# Designing a nanobody against a bacterial DUF1805 domain-containing protein

Target, the DUF1805 domain-containing protein: MACDAYEIPTPNASLLAIRAGSGMLACGYLKIETAEKLGDALAIVTGVGDFEQMLEKPVAAASSAAAALGVRVGMSGREALICMK

Starting nanobody, numbered sequentially along the chain: QLQLVETGGGLVKPGGSLRLSCVVSGFTVEYYTMAWVRQAPGKELEWVSSIIQMIGRIYYEDSVKGRFTISTDNAKNTLYLQMSSLKPEDTAVYYCARSLGSRDIRAIEHWGQGTQVTVSS

Backbone model:
Amino acid sequence: MACDAYEIPTPNASLLAIRAGSGMLACGYLKIETAEKLGDALAIVTGVGDFEQMLEKPVAAASSAAAALGVRVGMSGREALICMK
Amino acid sequence: QLQLVETGGGLVKPGGSLRLSCVVSGFTVEYYTMAWVRQAPGKELEWVSSIIQMIGRIYYEDSVKGRFTISTDNAKNTLYLQMSSLKPEDTAVYYCARSLGSRDIRAIEHWGQGTQVTVSS
């Protein structure tokens, strides 16, 4: 499962996202509330500066659609992507 | 139980080639950061190459770039290191590893047993 990784530099950080087949793992720039309204599977990791950290940091929040795929708060970003493959 | 089993080491003359294999059981190589690490006689462990298939990233230590190629066969759950243009300084025990990071040996979670590569006239 090769995911698509996206980085948009911001003035003081980076907006980071990794898109799997059924959902997305993203940094704290994205809002769960938006994903809930859209029905998107989204998991959020915080305190990340690159994609490697995103794979290792724990999920801090997950949309209902992500939870339906097995994503749980506290699992690694890697595990969340596997759920959303 | 996790196992990483390296094969393919041996004696080769300078300029020669070898392909190392690492057969993995207990986890899926496609989902994890995989690395090759080596230890030359009398020297410290040195990270050689990493692959992060989930995000399409491959990294090489500068001295092997252009000569070594890391790859996987996900159907066989196997990691490879194709080594070409081998030099005496490539002589080392080569380890297959699963890592939390791409370049930091301290981030390695699981190691194979190692396979000896000797480059000598």
């Amino acid at each position: 499962m090769a995911c698509d990784a996206y980085e948009i530099p911001t003035p003081n950080a980076s907006l980071l996202a990794i898109r799997a087949g059924s959902g997305m793992l993203a940094c704290g720039y994205l809002k769960i509330e938006t994903a809930e309204k859209l029905g998107d599977a989204l998991a959020i990791v915080t305190g990340v500066g690159d994609f490697e950290q995103m794979l290792e940091k724990p999920v801090a929040a997950a949309s209902s659609a992500a939870a339906a795929l097995g994503v749980r708060v506290g699992m690694s970003g890697r595990e969340a992507l596997i759920c959303m493959k | 139980q996790l196992q990483l089993v390296e094969t393919g080491g041996g004696l080769v003359k300078p300029g020669g080639s070898l392909r190392l294999s690492c057969v993995v059981s207990g986890f899926t190589v496609e989902y994890y950061t995989m690395a090759w690490v080596r230890q030359a006689p009398g020297k410290e462990l040195e990270w050689v190459s990493s692959i992060i298939q989930m995000i399409g990233r491959i990294y090489y230590e500068d001295s092997v770039k252009g000569r070594f190629t890391i790859s996987t066969d996900n159907a066989k759950n196997t990691l490879y290191l194709q080594m070409s243009s081998l030099k005496p300084e490539d002589t080392a025990v080569y380890y297959c590893a699963r890592s939390l990071g791409s370049r930091d040996i301290r981030a390695i979670e699981h190691w194979g047993q190692g396979t000896q590569v000797t480059v000598s006239s």

All structures here, and whether each change strengthens or weakens binding, are computed predictions that no measurement has confirmed.

## CDR1 and CDR3 at the target's helices

Problem: The binder's Tyr31, in CDR1, rests against target Met1 and Ile82 and hydrogen-bonds to Lys85, while its backbone bonds to Arg78. What does p.Tyr31Gly do?

Solution: Predicted binding is far weaker, so the starting design remains the reference, the best design so far and the basis for the next step. The variant cannot be placed reliably on the target. Glycine probably sacrifices the ring's packing and the hydroxyl's bond, and may also loosen the loop.

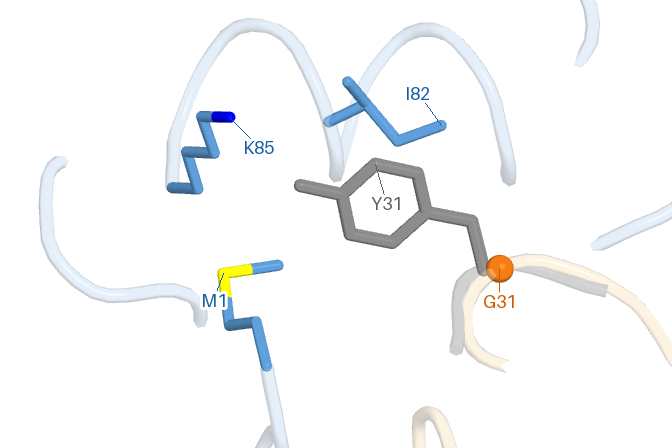
The p.Tyr31Gly site, with the old side chain in gray, the new residue in orange, and target Met1, Ile82 and Lys85 in blue. In every panel, a dashed line is a polar contact in that particular model; some don't hold up in repeat predictions, and the text doesn't count them.

Problem: In the binder's CDR3, Gly101 only grazes target Glu52. How does p.Gly101Ser fare?

Solution: Predicted affinity rises, and Ser101 joins the reference. It makes only faint contact with target Glu52 and Glu56, so the contacts do not explain the gain. Serine may restrain the loop more than glycine does.

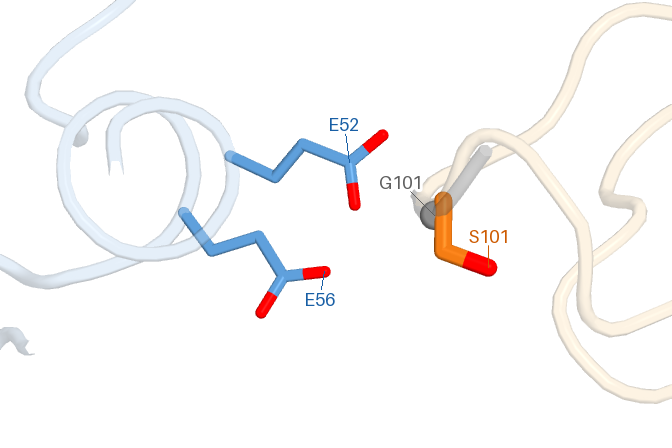
Substitution p.Gly101Ser beside target Glu52 and Glu56.

Problem: Binder Ser102 hydrogen-bonds to target Glu52 through both backbone and side chain. What follows from p.Ser102Ile?

Solution: This substitution is expected to hurt and is dropped. Isoleucine keeps the backbone bond and lies against Glu52, while binder Ile52 loses its contact with that glutamate. The likely cost is the hydroxyl, since a hydrocarbon cannot hydrogen-bond to a carboxylate.

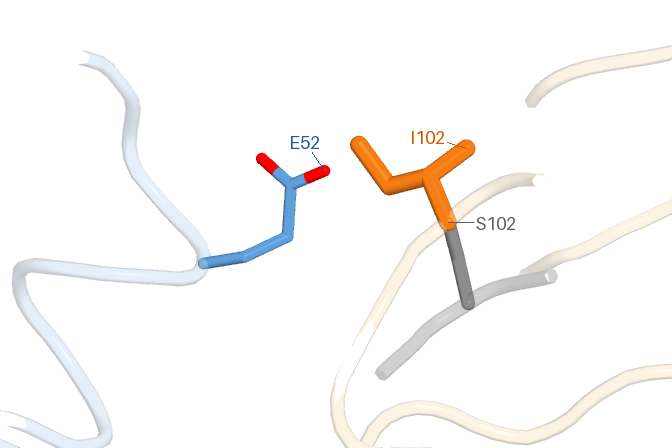
Substitution p.Ser102Ile with target Glu52.

## Around the target's Arg78, Phe51 and N-terminus

Problem: Binder Tyr32 leans on target Arg78, and binder Tyr59, in CDR2, brushes target Glu52. What happens with p.Tyr32Asn and p.Tyr59Val together?

Solution: Predicted binding is weaker, and the reference stands. Asn32 hardly reaches Arg78 and Val59 has no consistent partner, although binder Met54 now meets Arg78. Losing an aromatic face against arginine is a plausible cause, but this step cannot separate the substitutions.

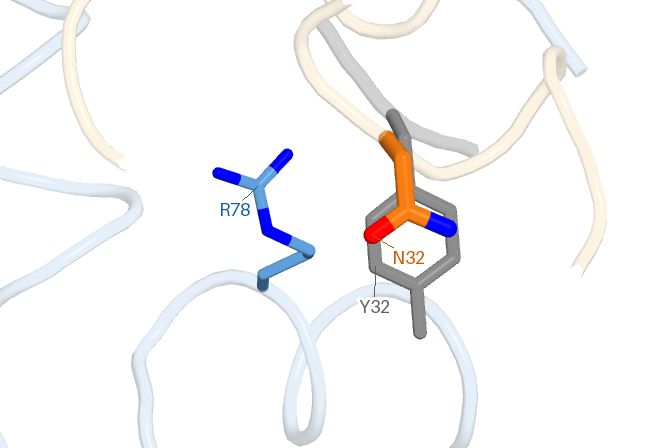
Substitution p.Tyr32Asn next to target Arg78.

Problem: In CDR2, binder Met54 touches target Met1 and Leu81 and forms a backbone-to-backbone hydrogen bond with Cys3. Binder Ile55 sits against target Ala5, Ile18 and Phe51. How do p.Met54Ile and p.Ile55Trp affect the design?

Solution: Predicted affinity falls sharply, and neither is kept. No trustworthy bound arrangement emerges. Both residues remain hydrophobic, so shape is the suspect, whether isoleucine's branching near the backbone or tryptophan's bulk.

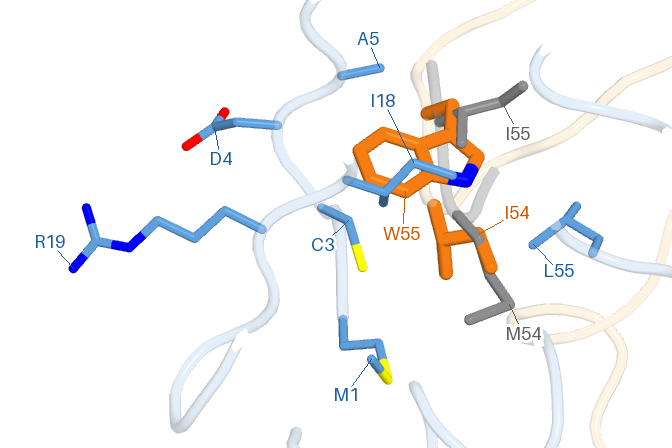
Substitutions p.Met54Ile and p.Ile55Trp overlaid on the earlier design's pose, with target Met1, Cys3, Asp4, Ala5, Ile18, Arg19 and Leu55.

Problem: Binder Tyr31 spans target Met1, Arg78, Ile82 and Lys85, while binder Ser102 bonds to target Glu52. What is the effect of p.Tyr31Asn with p.Ser102Glu?

Solution: The pair is expected to hurt and is set aside. Asn31 bonds to Met1's backbone and still touches Ile82, but the bonds to Arg78 and Lys85 disappear. Glu102 loses the Glu52 bonds and sits near target Glu56. Lost bonds and charge repulsion probably outweigh gains elsewhere, which include a bond from binder Thr33 to Arg78.

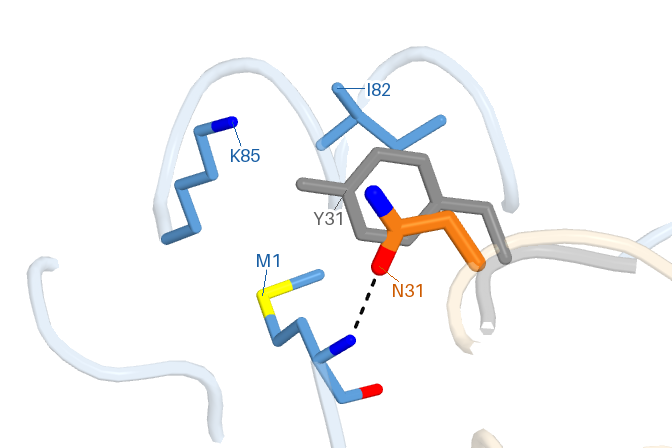
Substitution p.Tyr31Asn among target Met1, Ile82 and Lys85.

Problem: Binder Tyr32 contacts target Arg78, and binder Arg57, in CDR2, lies against target Phe51. What comes of p.Tyr32Val plus p.Arg57Gln?

Solution: Predicted binding is much weaker, leaving the reference unchanged. The variant's position on the target is uncertain. Each substitution removes an arginine–aromatic pairing, and either loss could be responsible.

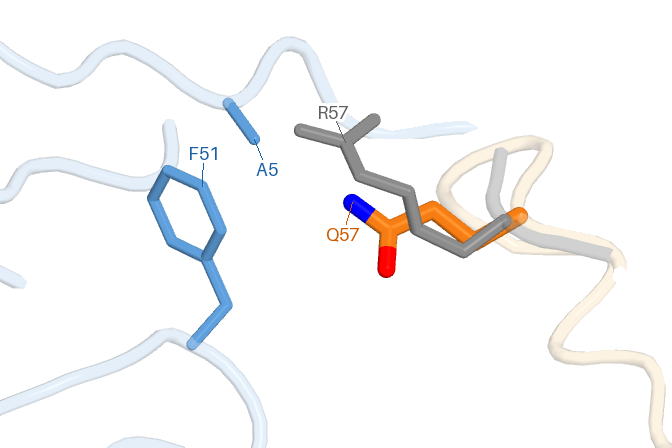
Substitution p.Arg57Gln superimposed on the earlier design's pose, with target Ala5 and Phe51.

## CDR1 and its neighbours near the target's Glu52

Problem: Binder Tyr32 rests on target Arg78, which the adjacent Thr33 scarcely reaches. What do p.Tyr32Trp and p.Thr33Ile do?

Solution: Predicted binding is stronger, and both enter the reference. Trp32 stays on Arg78, while Ile33 settles against target Glu52. Binder Tyr31 gains packing with Arg78, Met54 reaches target Ile82, and Arg57 bonds to the backbone of target Ala5. Binder Glu30, Tyr31 and Met54 lose their hold on target Met1. The larger side chains may fill the interface better, though neither can be credited alone.

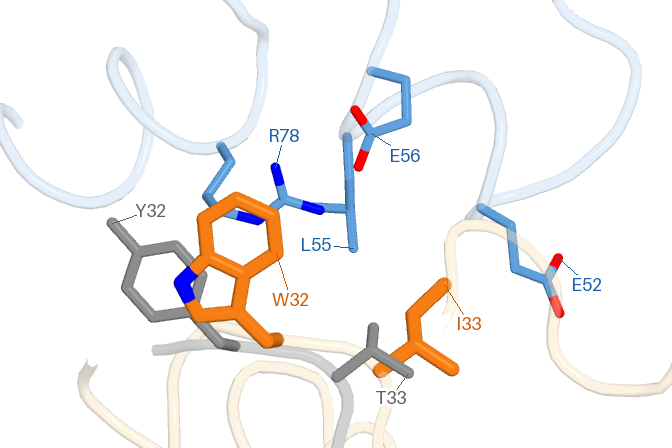
Substitutions p.Tyr32Trp and p.Thr33Ile with target Glu52, Leu55, Glu56 and Arg78.

Problem: Binder Ile33 and Ile52 both lie against target Glu52. How does the design respond to p.Ile33Trp and p.Ile52Lys?

Solution: Predicted affinity falls steeply, so both isoleucines stay. The model finds no dependable placement. Lysine could in principle pair with glutamate, but crowding by tryptophan or partial burial of the new charge may dominate.

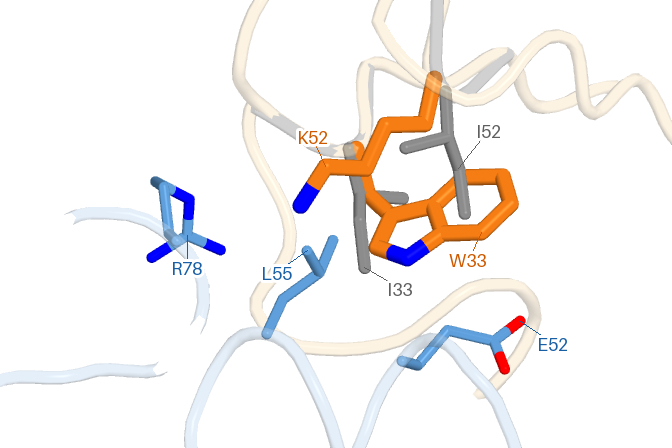
Substitutions p.Ile33Trp and p.Ile52Lys overlaid on the earlier design's pose, with target Glu52, Leu55 and Arg78.

Problem: Binder Tyr31 now contacts target Arg78, Ile82 and Lys85, while binder Arg57 engages target Phe51 and Ala5's backbone. What about p.Tyr31Ser with p.Arg57Phe?

Solution: This step is expected to hurt greatly and is discarded. Without a reliable complex, the reason is tentative: serine cannot cover tyrosine's surface, and phenylalanine lacks arginine's hydrogen-bonding group.

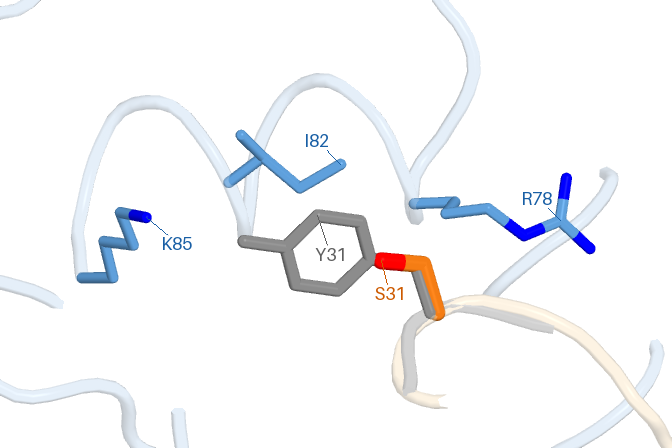
Substitution p.Tyr31Ser facing target Arg78, Ile82 and Lys85.

Problem: Binder Ile33 meets target Glu52, and binder Leu100, in CDR3, meets target Glu56. Where do p.Ile33Glu and p.Leu100Ile lead?

Solution: Predicted affinity falls, and the reference holds. Ile100 preserves the Glu56 contact, but Glu33 puts a negative charge beside Glu52. Other contacts shift, and binder Arg57 loses its bond to target Ala5. Repulsion is the likeliest explanation, although it is not tested alone.

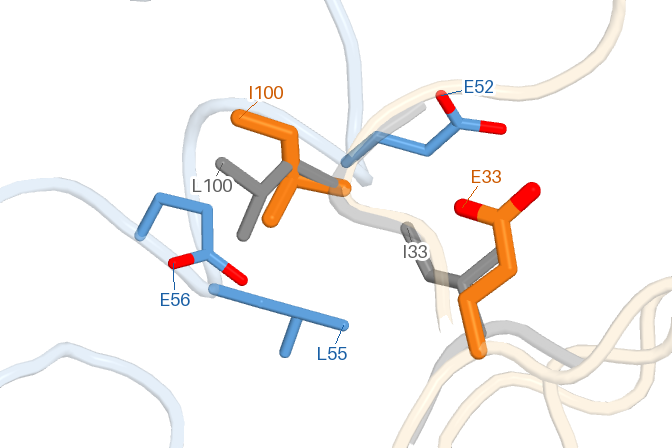
Substitutions p.Ile33Glu and p.Leu100Ile near target Glu52, Leu55 and Glu56.

## CDR2 and the target's hydrophobic surface

Problem: Binder Ile52 contacts target Glu52, and binder Ile55 nestles against target Ile18 and Phe51. What results from p.Ile52Phe and p.Ile55Leu?

Solution: Predicted binding is weaker, and neither is carried forward. Phe52 contacts target Leu55 instead, while the binder's own Leu55 retains Ile18 and Phe51. Binder Met54 loses target Ile82, and Arg57 loses its bond to target Ala5, suggesting that the new shapes nudge CDR2 out of position.

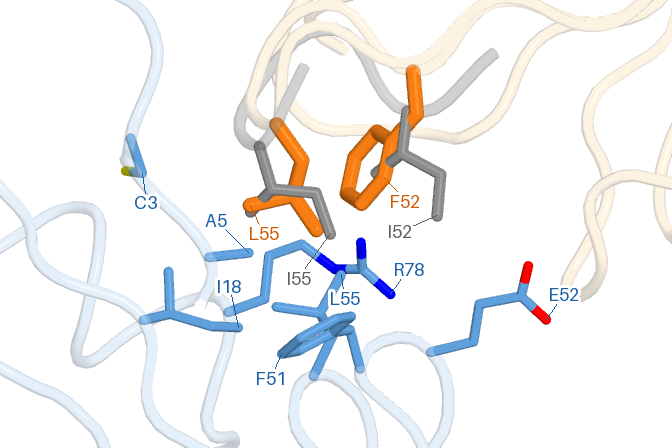
Substitutions p.Ile52Phe and p.Ile55Leu with target Cys3, Ala5, Ile18, Phe51, Glu52, Leu55 and Arg78.

Problem: Binder Tyr31 covers target Arg78, Ile82 and Lys85, whereas binder Tyr59 merely skims target Glu52. How do p.Tyr31Met and p.Tyr59Glu fare?

Solution: Predicted affinity falls a long way, and the pair is rejected. Met31 keeps the backbone bond to Arg78, but its side chain contacts only Ile82, and Glu59 approaches the similarly charged Glu52. Reduced packing and repulsion may both contribute.

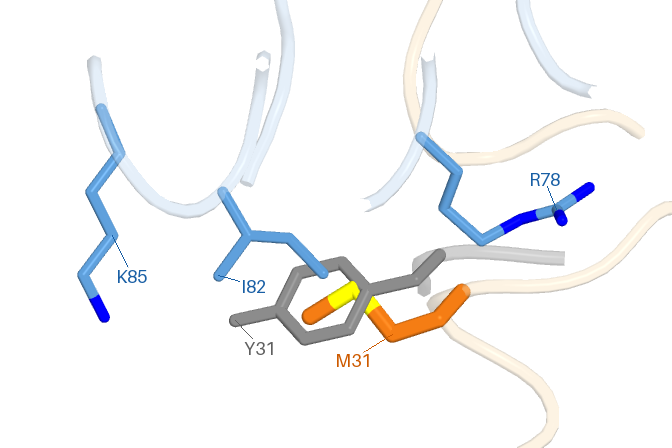
Substitution p.Tyr31Met against target Arg78, Ile82 and Lys85.

Problem: Binder Trp32 lies on target Arg78. Binder Met54 touches target Leu81 and Ile82 and pairs with Cys3's backbone. What changes with p.Trp32Tyr and p.Met54Leu?

Solution: Predicted binding is about the same, so the reference is retained. Tyr32 holds Arg78, Leu54 keeps Cys3 and Leu81 but not Ile82, and binder Ser101 gains a bond to target Glu52. Either ring seems adequate at position 32, unless opposing effects cancel.

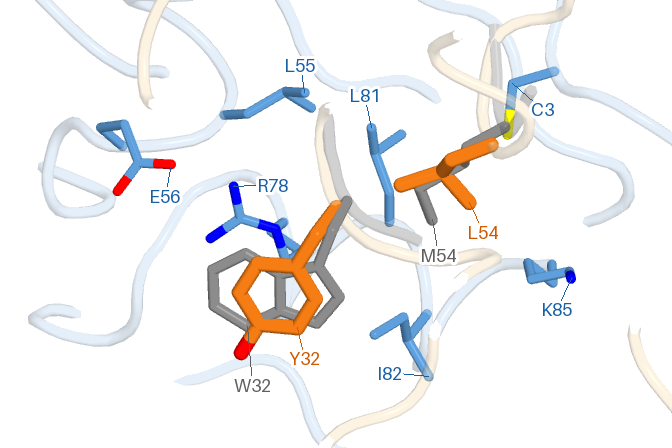
Substitutions p.Trp32Tyr and p.Met54Leu with target Cys3, Leu55, Glu56, Arg78, Leu81, Ile82 and Lys85.

Problem: Binder Gln53 lightly brushes target Ala2, while Met54 engages target Cys3, Leu81 and Ile82. What if p.Gln53Glu accompanies p.Met54Leu?

Solution: Predicted affinity is essentially unchanged, and neither is adopted. Glu53 remains marginal, while Leu54 keeps the Cys3 bond and touches target Leu81 and Lys85. Leucine appears to be a workable stand-in for methionine here.

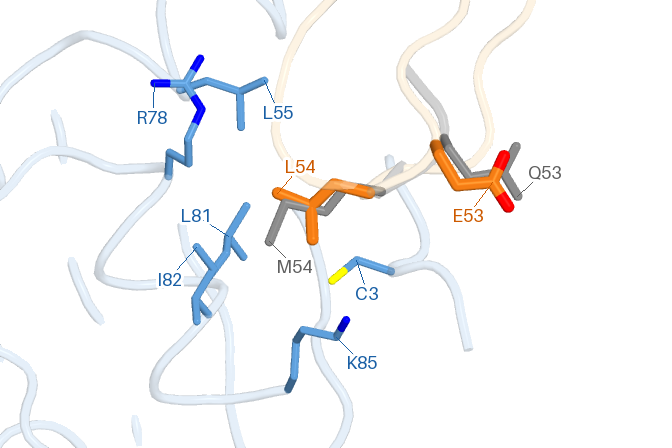
Substitutions p.Gln53Glu and p.Met54Leu with target Cys3, Leu55, Arg78, Leu81, Ile82 and Lys85.

Problem: Binder Tyr31 sits on target Arg78, Ile82 and Lys85, and binder Ile55 on target Ile18 and Phe51. What do p.Tyr31Met and p.Ile55Phe bring?

Solution: Together they are expected to hurt badly, and the reference stays. No credible binding geometry is found. Losing the ring at position 31, adding bulk at 55, or both could explain this.

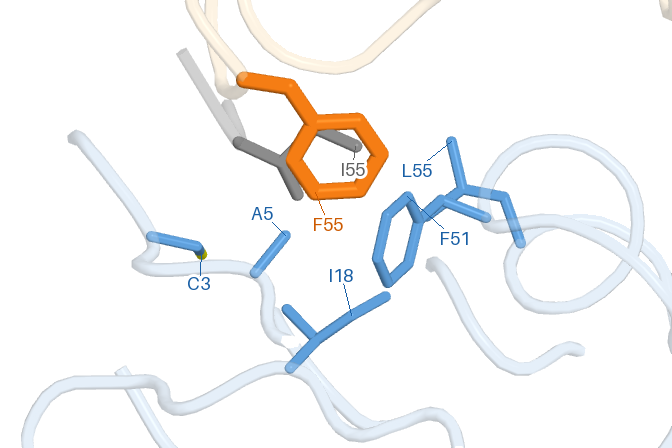
Substitution p.Ile55Phe amid target Cys3, Ala5, Ile18, Phe51 and Leu55.

## Beside the target's Met1 and Glu56

Problem: Binder Glu30, in CDR1, has only glancing contact with target Met1, while binder Leu100 rests on target Glu56. What is the effect of p.Glu30Asp and p.Leu100Val?

Solution: The pair is expected to help and becomes part of the reference. Asp30 has no persistent target contact, and Val100 still meets Glu56. These contacts do not explain the gain, though shorter side chains may lose less freedom on binding.

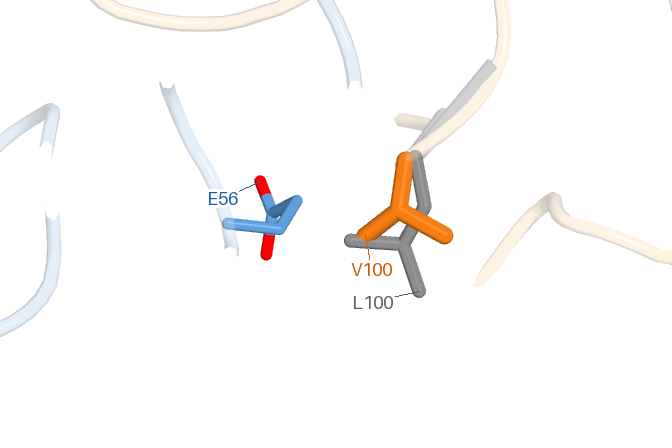
Substitution p.Leu100Val beside target Glu56.

## The whole interface

The best design overall carries p.Glu30Asp, p.Tyr32Trp, p.Thr33Ile, p.Leu100Val and p.Gly101Ser. Its predicted binding is far stronger than the starting design's, and its interface is modelled with confidence.

Final nanobody: QLQLVETGGGLVKPGGSLRLSCVVSGFTVDYWIMAWVRQAPGKELEWVSSIIQMIGRIYYEDSVKGRFTISTDNAKNTLYLQMSSLKPEDTAVYYCARSVSSRDIRAIEHWGQGTQVTVSS

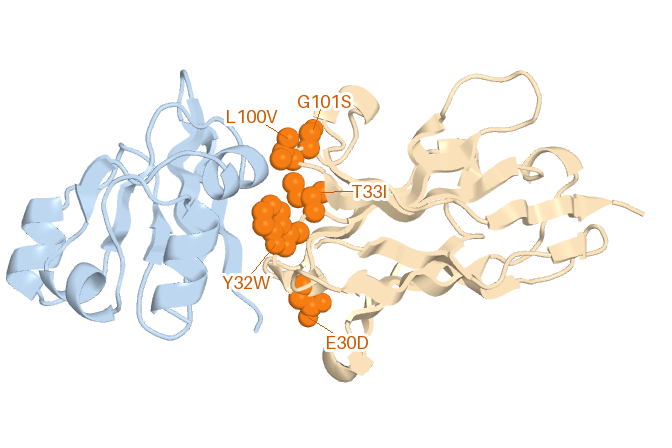
The final complex, with the target in pale blue, the binder in pale orange, and side chains that differ from the start as orange spheres.

In the binder's CDR1, the predictions favor Tyr31, which contacts target Met1, Arg78 and Ile82 and hydrogen-bonds to Arg78 and Lys85. They also favor an aromatic residue at 32 against target Arg78 and isoleucine at 33 against target Glu52.

In CDR2, they favor methionine or leucine at 54, touching target Leu81 with its backbone bonded to Cys3, and isoleucine at 55 against target Ile18 and Phe51. Keeping binder Ile52 and Arg57 looks prudent, though all this CDR2 evidence comes from paired substitutions. In CDR3, the preference is for a compact aliphatic residue at 100 against target Glu56, serine over glycine at 101, and Ser102 bonding to target Glu52.

The predictions argue against replacing binder Tyr31, removing the hydroxyl at 102, or placing bulky rings at 33, 52 or 55. They also disfavor acidic residues at 33, 59 or 102, which would face the target's negatively charged Glu52 or Glu56.